The target was small ribosomal subunit protein uS3 from Staphylococcus aureus.

Target sequence: MGQKINPIGLRVGIIRDWEAKWYAEKDFASLLHEDLKIRKFIDNELKEASVSHVEIERAANRINIAIHTGKPGMVIGKGGSEIEKLRNKLNALTDKKVHINVIEIKKVDLDARLVAENIARQLENRASFRRVQKQAITRAMKLGAKGIKTQVSGRLGGADIARAEQYSEGTVPLHTLRADIDYAHAEADTTYGKLGVKVWIYRGEVLPTKNTSGGGK

Starting minibinder sequence: SIEELERLYNQLKRIVESNPPAPFLIEAFKMLFRLKELLEKVKREGDPEAIRELMRLAERYIERAIELVDEAYEEEERRRRQ

The predicted pose of the binder on its target:
Amino acid sequence: MGQKINPIGLRVGIIRDWEAKWYAEKDFASLLHEDLKIRKFIDNELKEASVSHVEIERAANRINIAIHTGKPGMVIGKGGSEIEKLRNKLNALTDKKVHINVIEIKKVDLDARLVAENIARQLENRASFRRVQKQAITRAMKLGAKGIKTQVSGRLGGADIARAEQYSEGTVPLHTLRADIDYAHAEADTTYGKLGVKVWIYRGEVLPTKNTSGGGK
Amino acid sequence: SIEELERLYNQLKRIVESNPPAPFLIEAFKMLFRLKELLEKVKREGDPEAIRELMRLAERYIERAIELVDEAYEEEERRRRQ
């Protein structure tokens, strides 16, 4: 049995054996490093484009990147100029062919990362931390969220002592296999230091039936 | 089942990919990348026991990913005092 510092707790049997062998493989470290490098580059390049998440899929000699954004026009640019620049820059980061697909997020107020980033940007502009949280909750519930929880932490309102305040509405079942929960963090960089923003959005229960799981397989 | 395992992988993927990389989230991306590789092996070679074990791992990875994001913020708060 290895060290007690294993963060995923106890694993025994077949999975444990795969884990030990897998960490020894040279290719794992290289692929992970490449993925993180690509994601960091996209996050920096598209800061203002409301990117929710980036999917990376690999095939033989190709990397397929799907960028989920609330502002697809900013990612694509006039006549595709910005996305072509991005593709060229990404091709410089890897020896594989990069293909980029842009996917629009239509219900921005149901996307946990976009909501968290919006709250963070408002906090940087000195908006009330109570008001921004309650407004985000109202907008998500109007779009059909089954529940939402927000939390802001740090020197709220410039206070000397850091604390956390949270608001919620509806049900937020955090550890259920059948829950469609979206979760994200964001940071607000204020003159008093950084504020942390957490958002949990419960969109509904994912049922294991063919009729009610059209989006989830 | 393979379909349920893929759903759990996609849920972990969404949580991990929706949070920007940070020093404490490298462990989260390691979990995601590793689960993907194990999923592909199970699709080719897996027996029912391996599939069941990987589903349990995926559930624990989802819980751990949420914890890691929280831990990253807690450590960031501590660093601000230095």

All structures and outcomes here were computed rather than measured, so real binding may differ.

## Mutant 1: E53I

Binder E53, on helix 3, grazed target V12 and I15. The E53I variant was predicted to bind about as well as its parent, the starting design, which was kept. The isoleucine packed against target P7 and R11 in a shifted pose, without evident benefit.

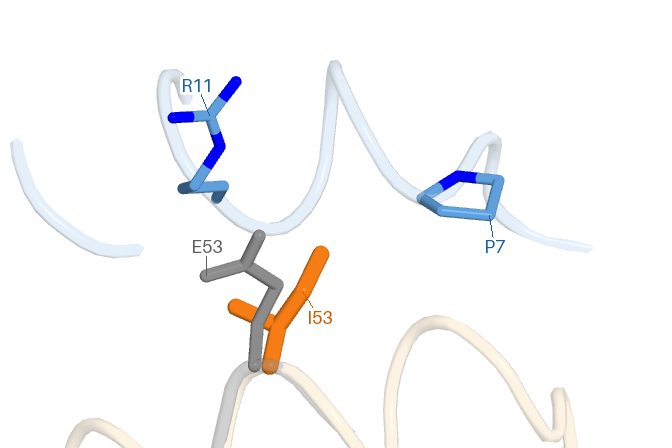
E53I near target P7 and R11, with the parent overlaid on the new pose (old side chain gray, new orange, target residues blue). Each close-up shows one of several predicted models, with close polar atoms joined by dashes; the description keeps to bonds found in a majority of the models.

## Mutant 2: L38I

Binder L38, on helix 2, rested against target W18. The modeled complex suggested that L38I left binding essentially unchanged, and the parent stayed. Isoleucine made no lasting target contact, but gains elsewhere, including a salt bridge from binder E4 to target R178, may have compensated.

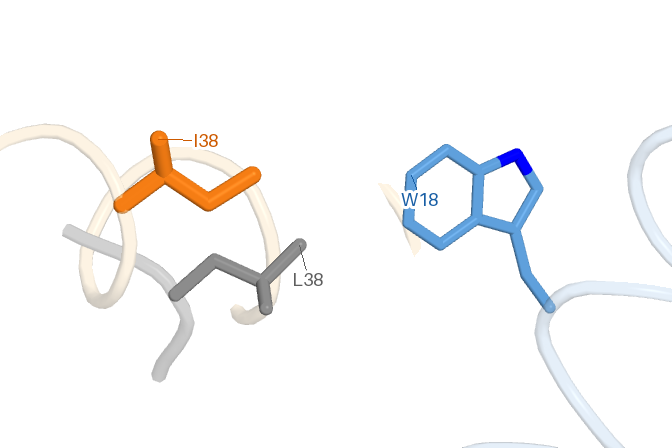
L38I with target W18.

## Mutant 3: Q11I+E37M

Binder Q11 (helix 1) brushed target A179, and binder E37 (helix 2) brushed target W22. According to the model, Q11I+E37M likely had no effect on binding, and neither mutation was kept. Methionine lay against target W18 and W22, a natural hydrophobic pairing, while isoleucine made only glancing contacts.

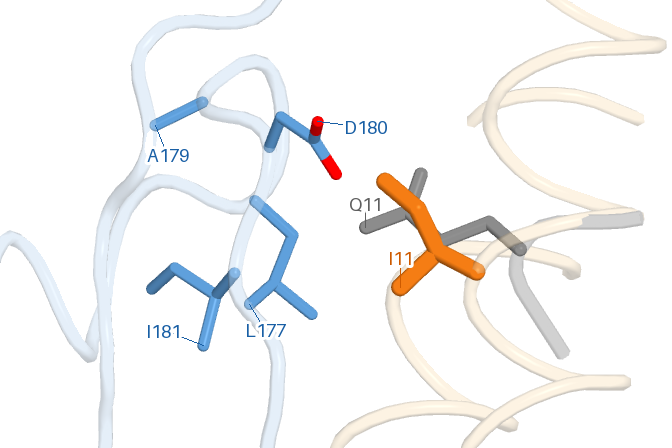
Q11I with target L177, A179, D180 and I181.

## Mutant 4: R14N

Binder R14, on helix 1, packed against target H53 and formed salt bridges with target D111 and D182. The R14N variant was predicted to bind worse and was dropped. No reliable pose emerged. Short, neutral asparagine cannot form salt bridges, which probably mattered beside this acidic pair.

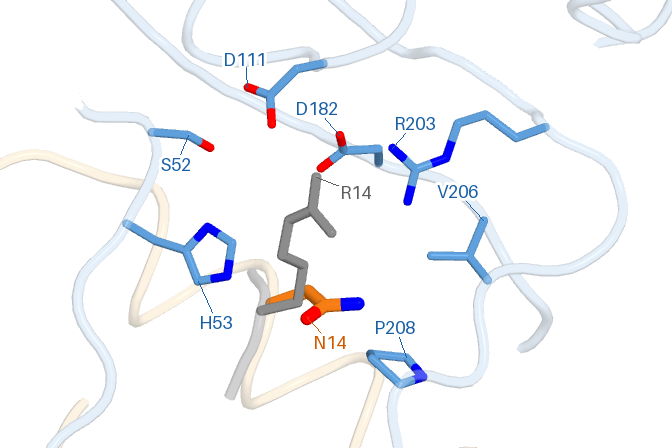
R14N with target residues including H53, D111 and D182.

## Mutant 5: F29W

Binder F29, on helix 2, sat against target L32, L36 and R39. Modeling suggested that F29W made little difference to binding, so the parent was retained. Tryptophan touched the same residues, implying that this patch accepted a larger ring without rewarding it.

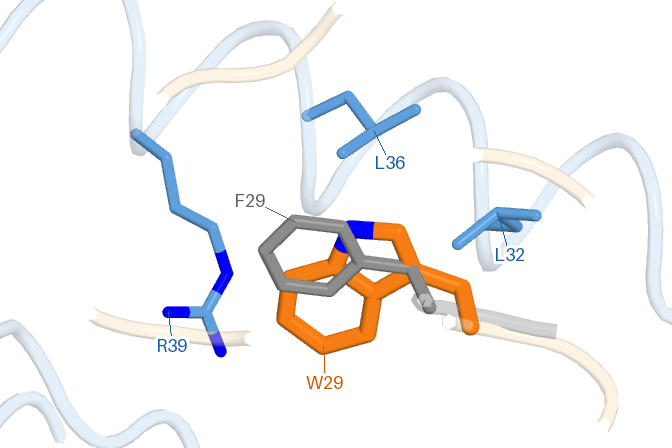
F29W with target L32, L36 and R39.

## Mutant 6: I26E+F33Q

On helix 2, binder I26 lightly touched target L36, and binder F33 packed against target F28. By the model's account, I26E+F33Q likely diminished binding, and it was discarded. Glutamate met target L36 and hydrogen-bonded to target H33, while glutamine stayed on target F28. Polar groups may have suited this largely hydrophobic surface poorly, though neither mutation could be blamed alone.

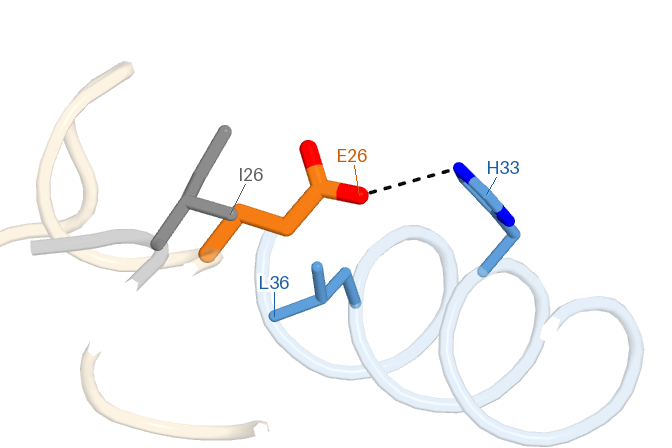
I26E with target H33 and L36.

## Mutant 7: N19S+K41F

Binder loop residue N19 hydrogen-bonded to the backbone of target Y183 and H185, while binder K41 (helix 2) had no stable target contact. The N19S+K41F variant was expected to bind worse and was set aside. Its placement was uncertain. Serine may have been too short to keep those bonds, but the phenylalanine could also have contributed.

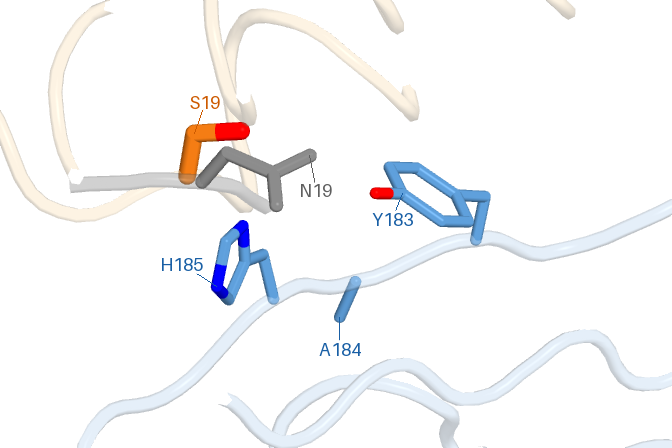
N19S with target Y183, A184 and H185.

## Mutant 8: P21D

Binder P21, in the same loop, lay against target R39 and D43. Modeling suggested that P21D loosened binding, so proline stayed. The mutant had no dependable pose. Aspartate may have been repelled by target D43, or the loop may have needed proline's rigidity.

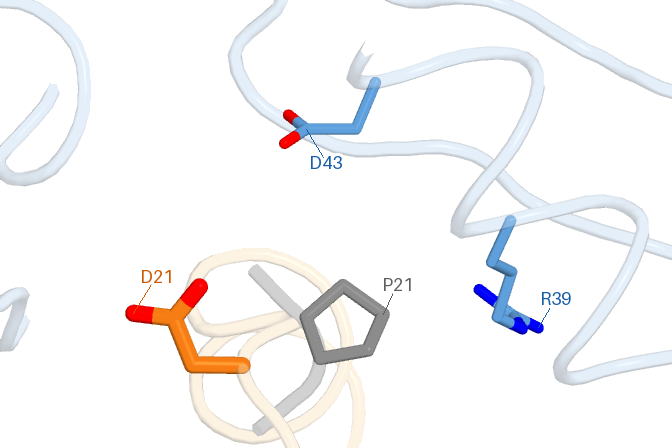
P21D with target R39 and D43.

## Mutant 9: I15M

Binder I15, on helix 1, skimmed target Y183. From what the model said, I15M likely diminished binding greatly, and it was rejected. The complex could not be modeled confidently. So light a contact did not explain the loss; perhaps branched isoleucine supported the binder's own packing.

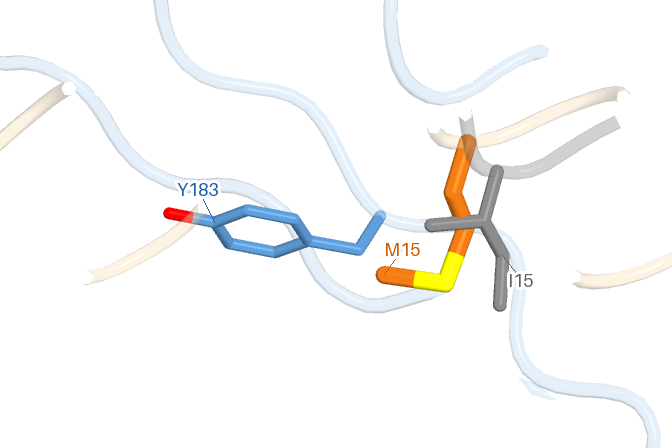
I15M with target Y183.

## Mutant 10: K13Y

Binder K13, on helix 1, packed against target E55 and formed a salt bridge with it. The K13Y variant was predicted to bind far worse and was dropped. No convincing pose was found. Losing the charge pair, adding a bulky ring, or both could have been responsible.

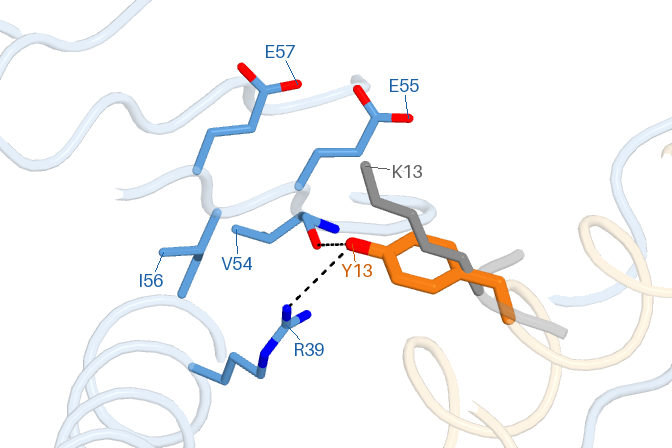
K13Y with target residues including R39, E55 and E57.

## Mutant 11: K13N+D70Y

Binder K13 paired with target E55, while binder D70 (helix 3) hydrogen-bonded to target Y183 and H185 and paired with target K198. Modeling suggested that K13N+D70Y greatly loosened binding, and the parent stood. The pose was again unreliable. Removing both charges was a plausible cause, although their effects could not be separated.

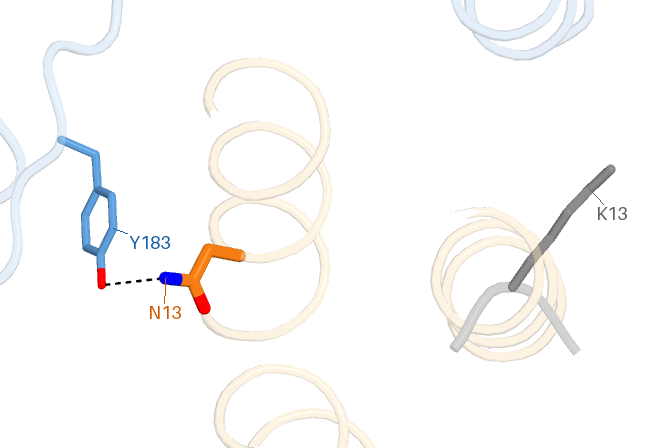
K13N with target Y183, the parent overlaid on the new pose.

## Mutant 12: L25A+I26Y

On helix 2, binder L25 had no consistent target contact, and binder I26 grazed target L36. According to the model, L25A+I26Y likely enhanced binding, and it became the parent. The pose shifted, with tyrosine packing against target L32 and L36 and alanine just reaching the latter. The broad ring probably covered these leucines better, but neither mutation was tested alone.

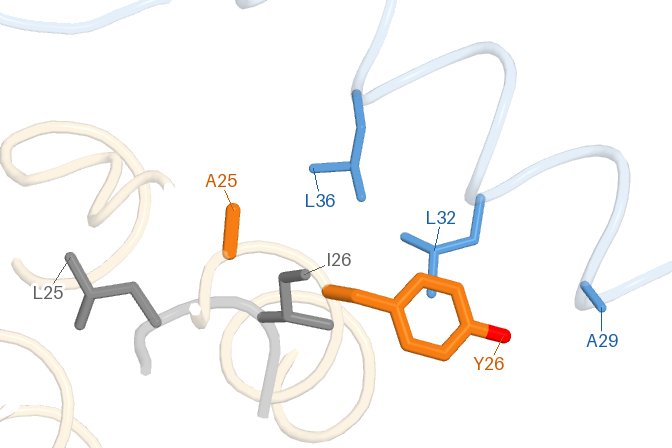
L25A+I26Y with target A29, L32 and L36.

## Mutant 13: S18K

Binder S18, at the end of helix 1, touched target R113 and made a backbone hydrogen bond to it. The S18K variant was predicted to bind better and was carried forward. Lysine kept those contacts, reached target S52 and H53, and formed salt bridges with target D111 and D182. Meanwhile, binder R14 exchanged target D111 for D180. A second long, positive side chain apparently suited this acidic cluster, despite target R203 nearby.

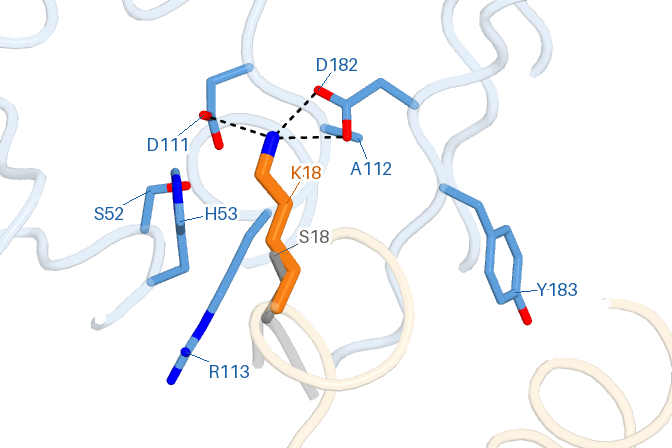
S18K with target residues including H53, D111, R113 and D182.

## Mutant 14: F33N

In this parent, binder F33 leaned on target L32. The modeled complex suggested that F33N probably loosened binding, and it was not adopted. Asparagine met target W22 and F28 as the binder moved. Together with mutant 6, this hinted that the position preferred a hydrophobic ring to a polar amide.

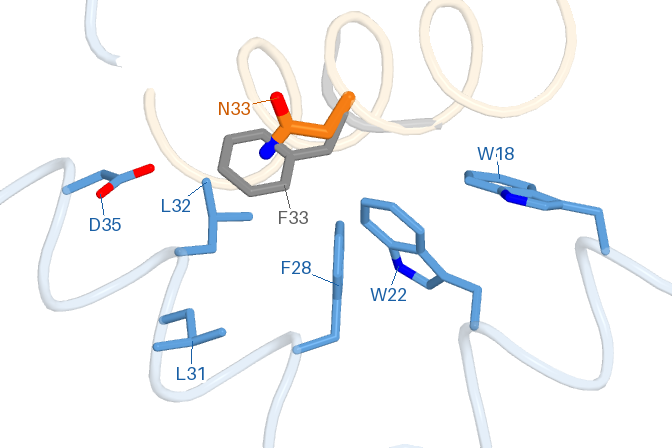
F33N with target residues including W22, F28 and L32.

## Mutant 15: A22E

Binder loop residue A22 made no sustained contact with the target. By the model's account, A22E likely diminished binding, so alanine remained. Glutamate found no partner either, leaving no local explanation. The effect may have been indirect, since the shifted pose lost the salt bridge between binder K13 and target E55.

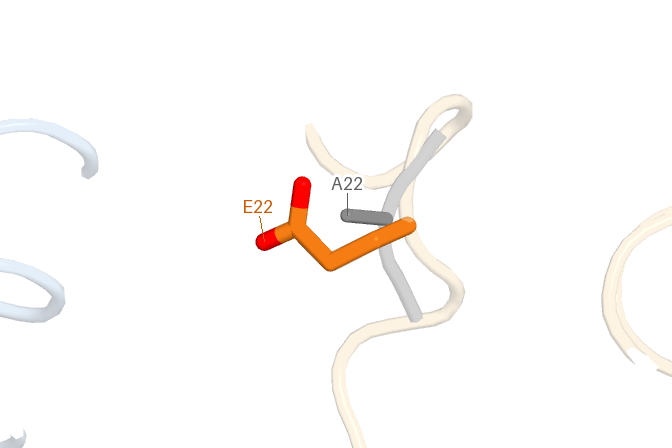
A22E, with no target residue near enough to draw.

## Mutant 16: E17I+K18S

On helix 1, binder E17 formed a salt bridge with target R39, and binder K18 did so with target D111 and D182. The E17I+K18S variant was expected to bind worse and was discarded. Isoleucine packed against target R39 and H53, while serine kept only the backbone hydrogen bond to target R113. Undoing S18K could account for the decline, leaving the effect of E17I unresolved.

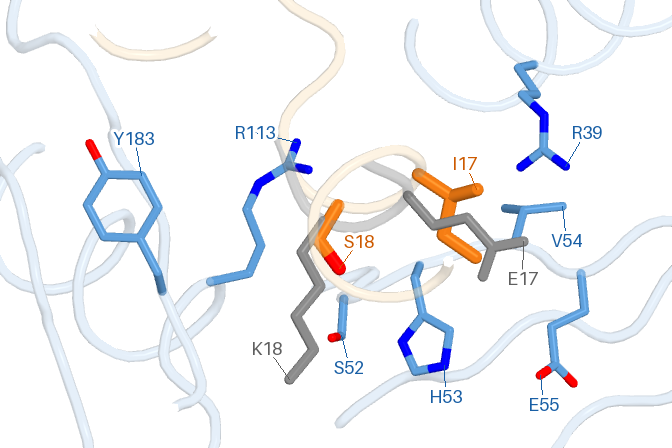
E17I+K18S with target residues including R39, H53 and R113.

## Mutant 17: K30F

Binder K30, on helix 2, lay against target W18 and W22. The modeled complex suggested that K30F loosened binding, and lysine was retained. Phenylalanine kept both contacts and added target F28, but binder K18 and N19 lost their packing against target R113 and A184, respectively. Accommodating the ring may have cost more elsewhere than it gained locally.

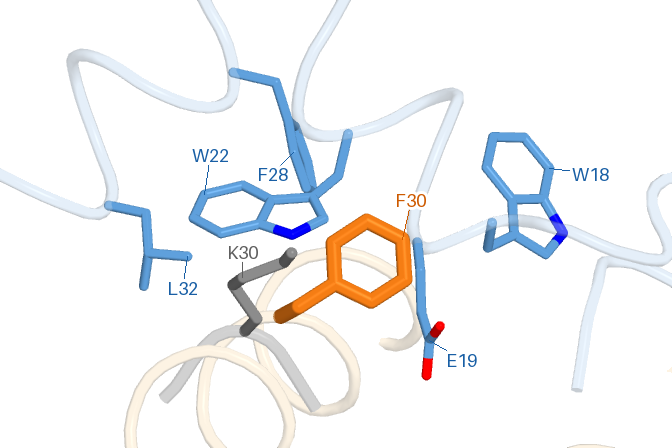
K30F with target residues including W18, W22 and F28.

## Mutant 18: Y73K

Binder Y73, on helix 3, packed against target H185 and E187 and hydrogen-bonded to the histidine's backbone. According to the model, Y73K likely enhanced binding slightly, and it became the parent. Lysine preserved these contacts, while binder D70 gained a hydrogen bond to target H185 and binder E74 a salt bridge with target K198. Those additions, or positive charge near target E187, may have helped.

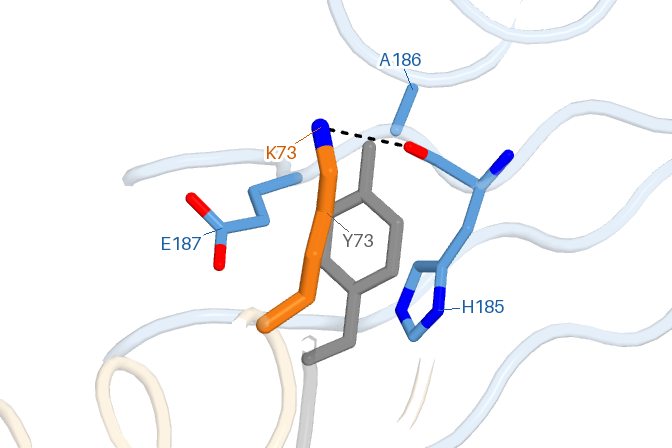
Y73K with target H185, A186 and E187.

## Mutant 19: Q11I

Binder Q11 now hydrogen-bonded to the backbone of target A179. The Q11I variant was predicted to bind worse and was dropped. Isoleucine, whose side chain cannot hydrogen-bond, merely brushed target A179, D180 and I181. Mutant 3 may have tolerated it because that parent had no such bond to lose, or because E37M compensated.

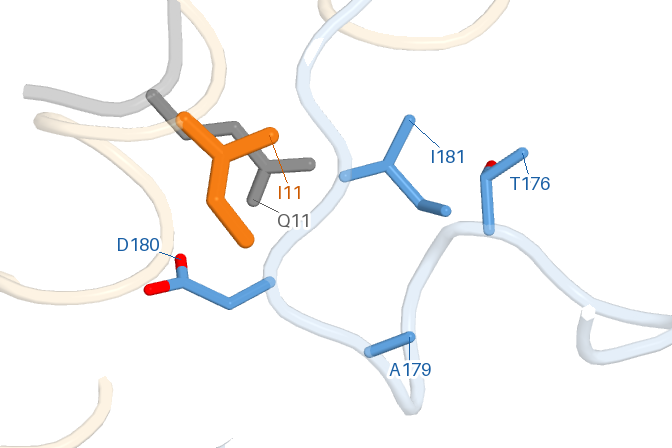
Q11I with target T176, A179, D180 and I181.

## What the predictions favored

The best design overall was mutant 18, carrying S18K+L25A+I26Y+Y73K. It was predicted to bind far better than the starting design, with moderate confidence in its interface.

Final sequence: SIEELERLYNQLKRIVEKNPPAPFAYEAFKMLFRLKELLEKVKREGDPEAIRELMRLAERYIERAIELVDEAKEEEERRRRQ

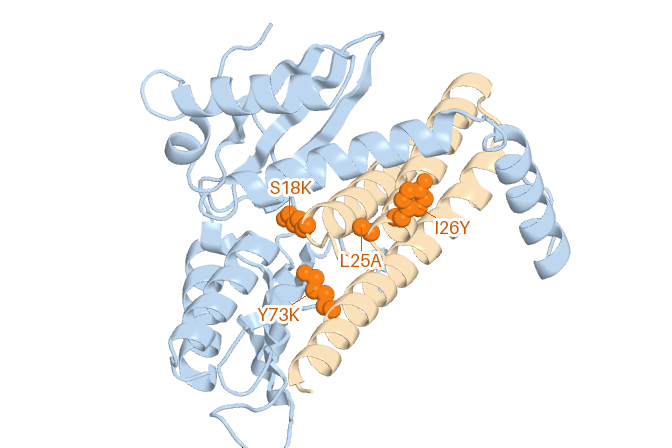
The final complex, with the target pale blue, the binder pale orange and the mutated side chains as orange spheres.

On binder helix 1, the predictions favored long, positive side chains: K13 facing target E55, and R14 and K18 facing the target's D111, D180 and D182. They also favored keeping binder Q11, and possibly N19, as hydrogen-bond partners for the target backbone.

On helix 2, the preferred pattern was aromatic residues at binder positions 26, 29 and 33, covering the patch around target L32 and L36, with alanine accompanying them at 25. On helix 3, lysine was slightly preferred at binder position 73, against target H185 and E187, while acidic binder D70 and E74 paired with target K198.

The predictions argued against removing the charges at binder positions 13, 14 and 18, placing acids at loop positions 21 and 22, and probably making 33 polar. They also disfavored methionine at 15 and phenylalanine at 30, so neither a conservative swap nor extra hydrophobic contact was automatically safe.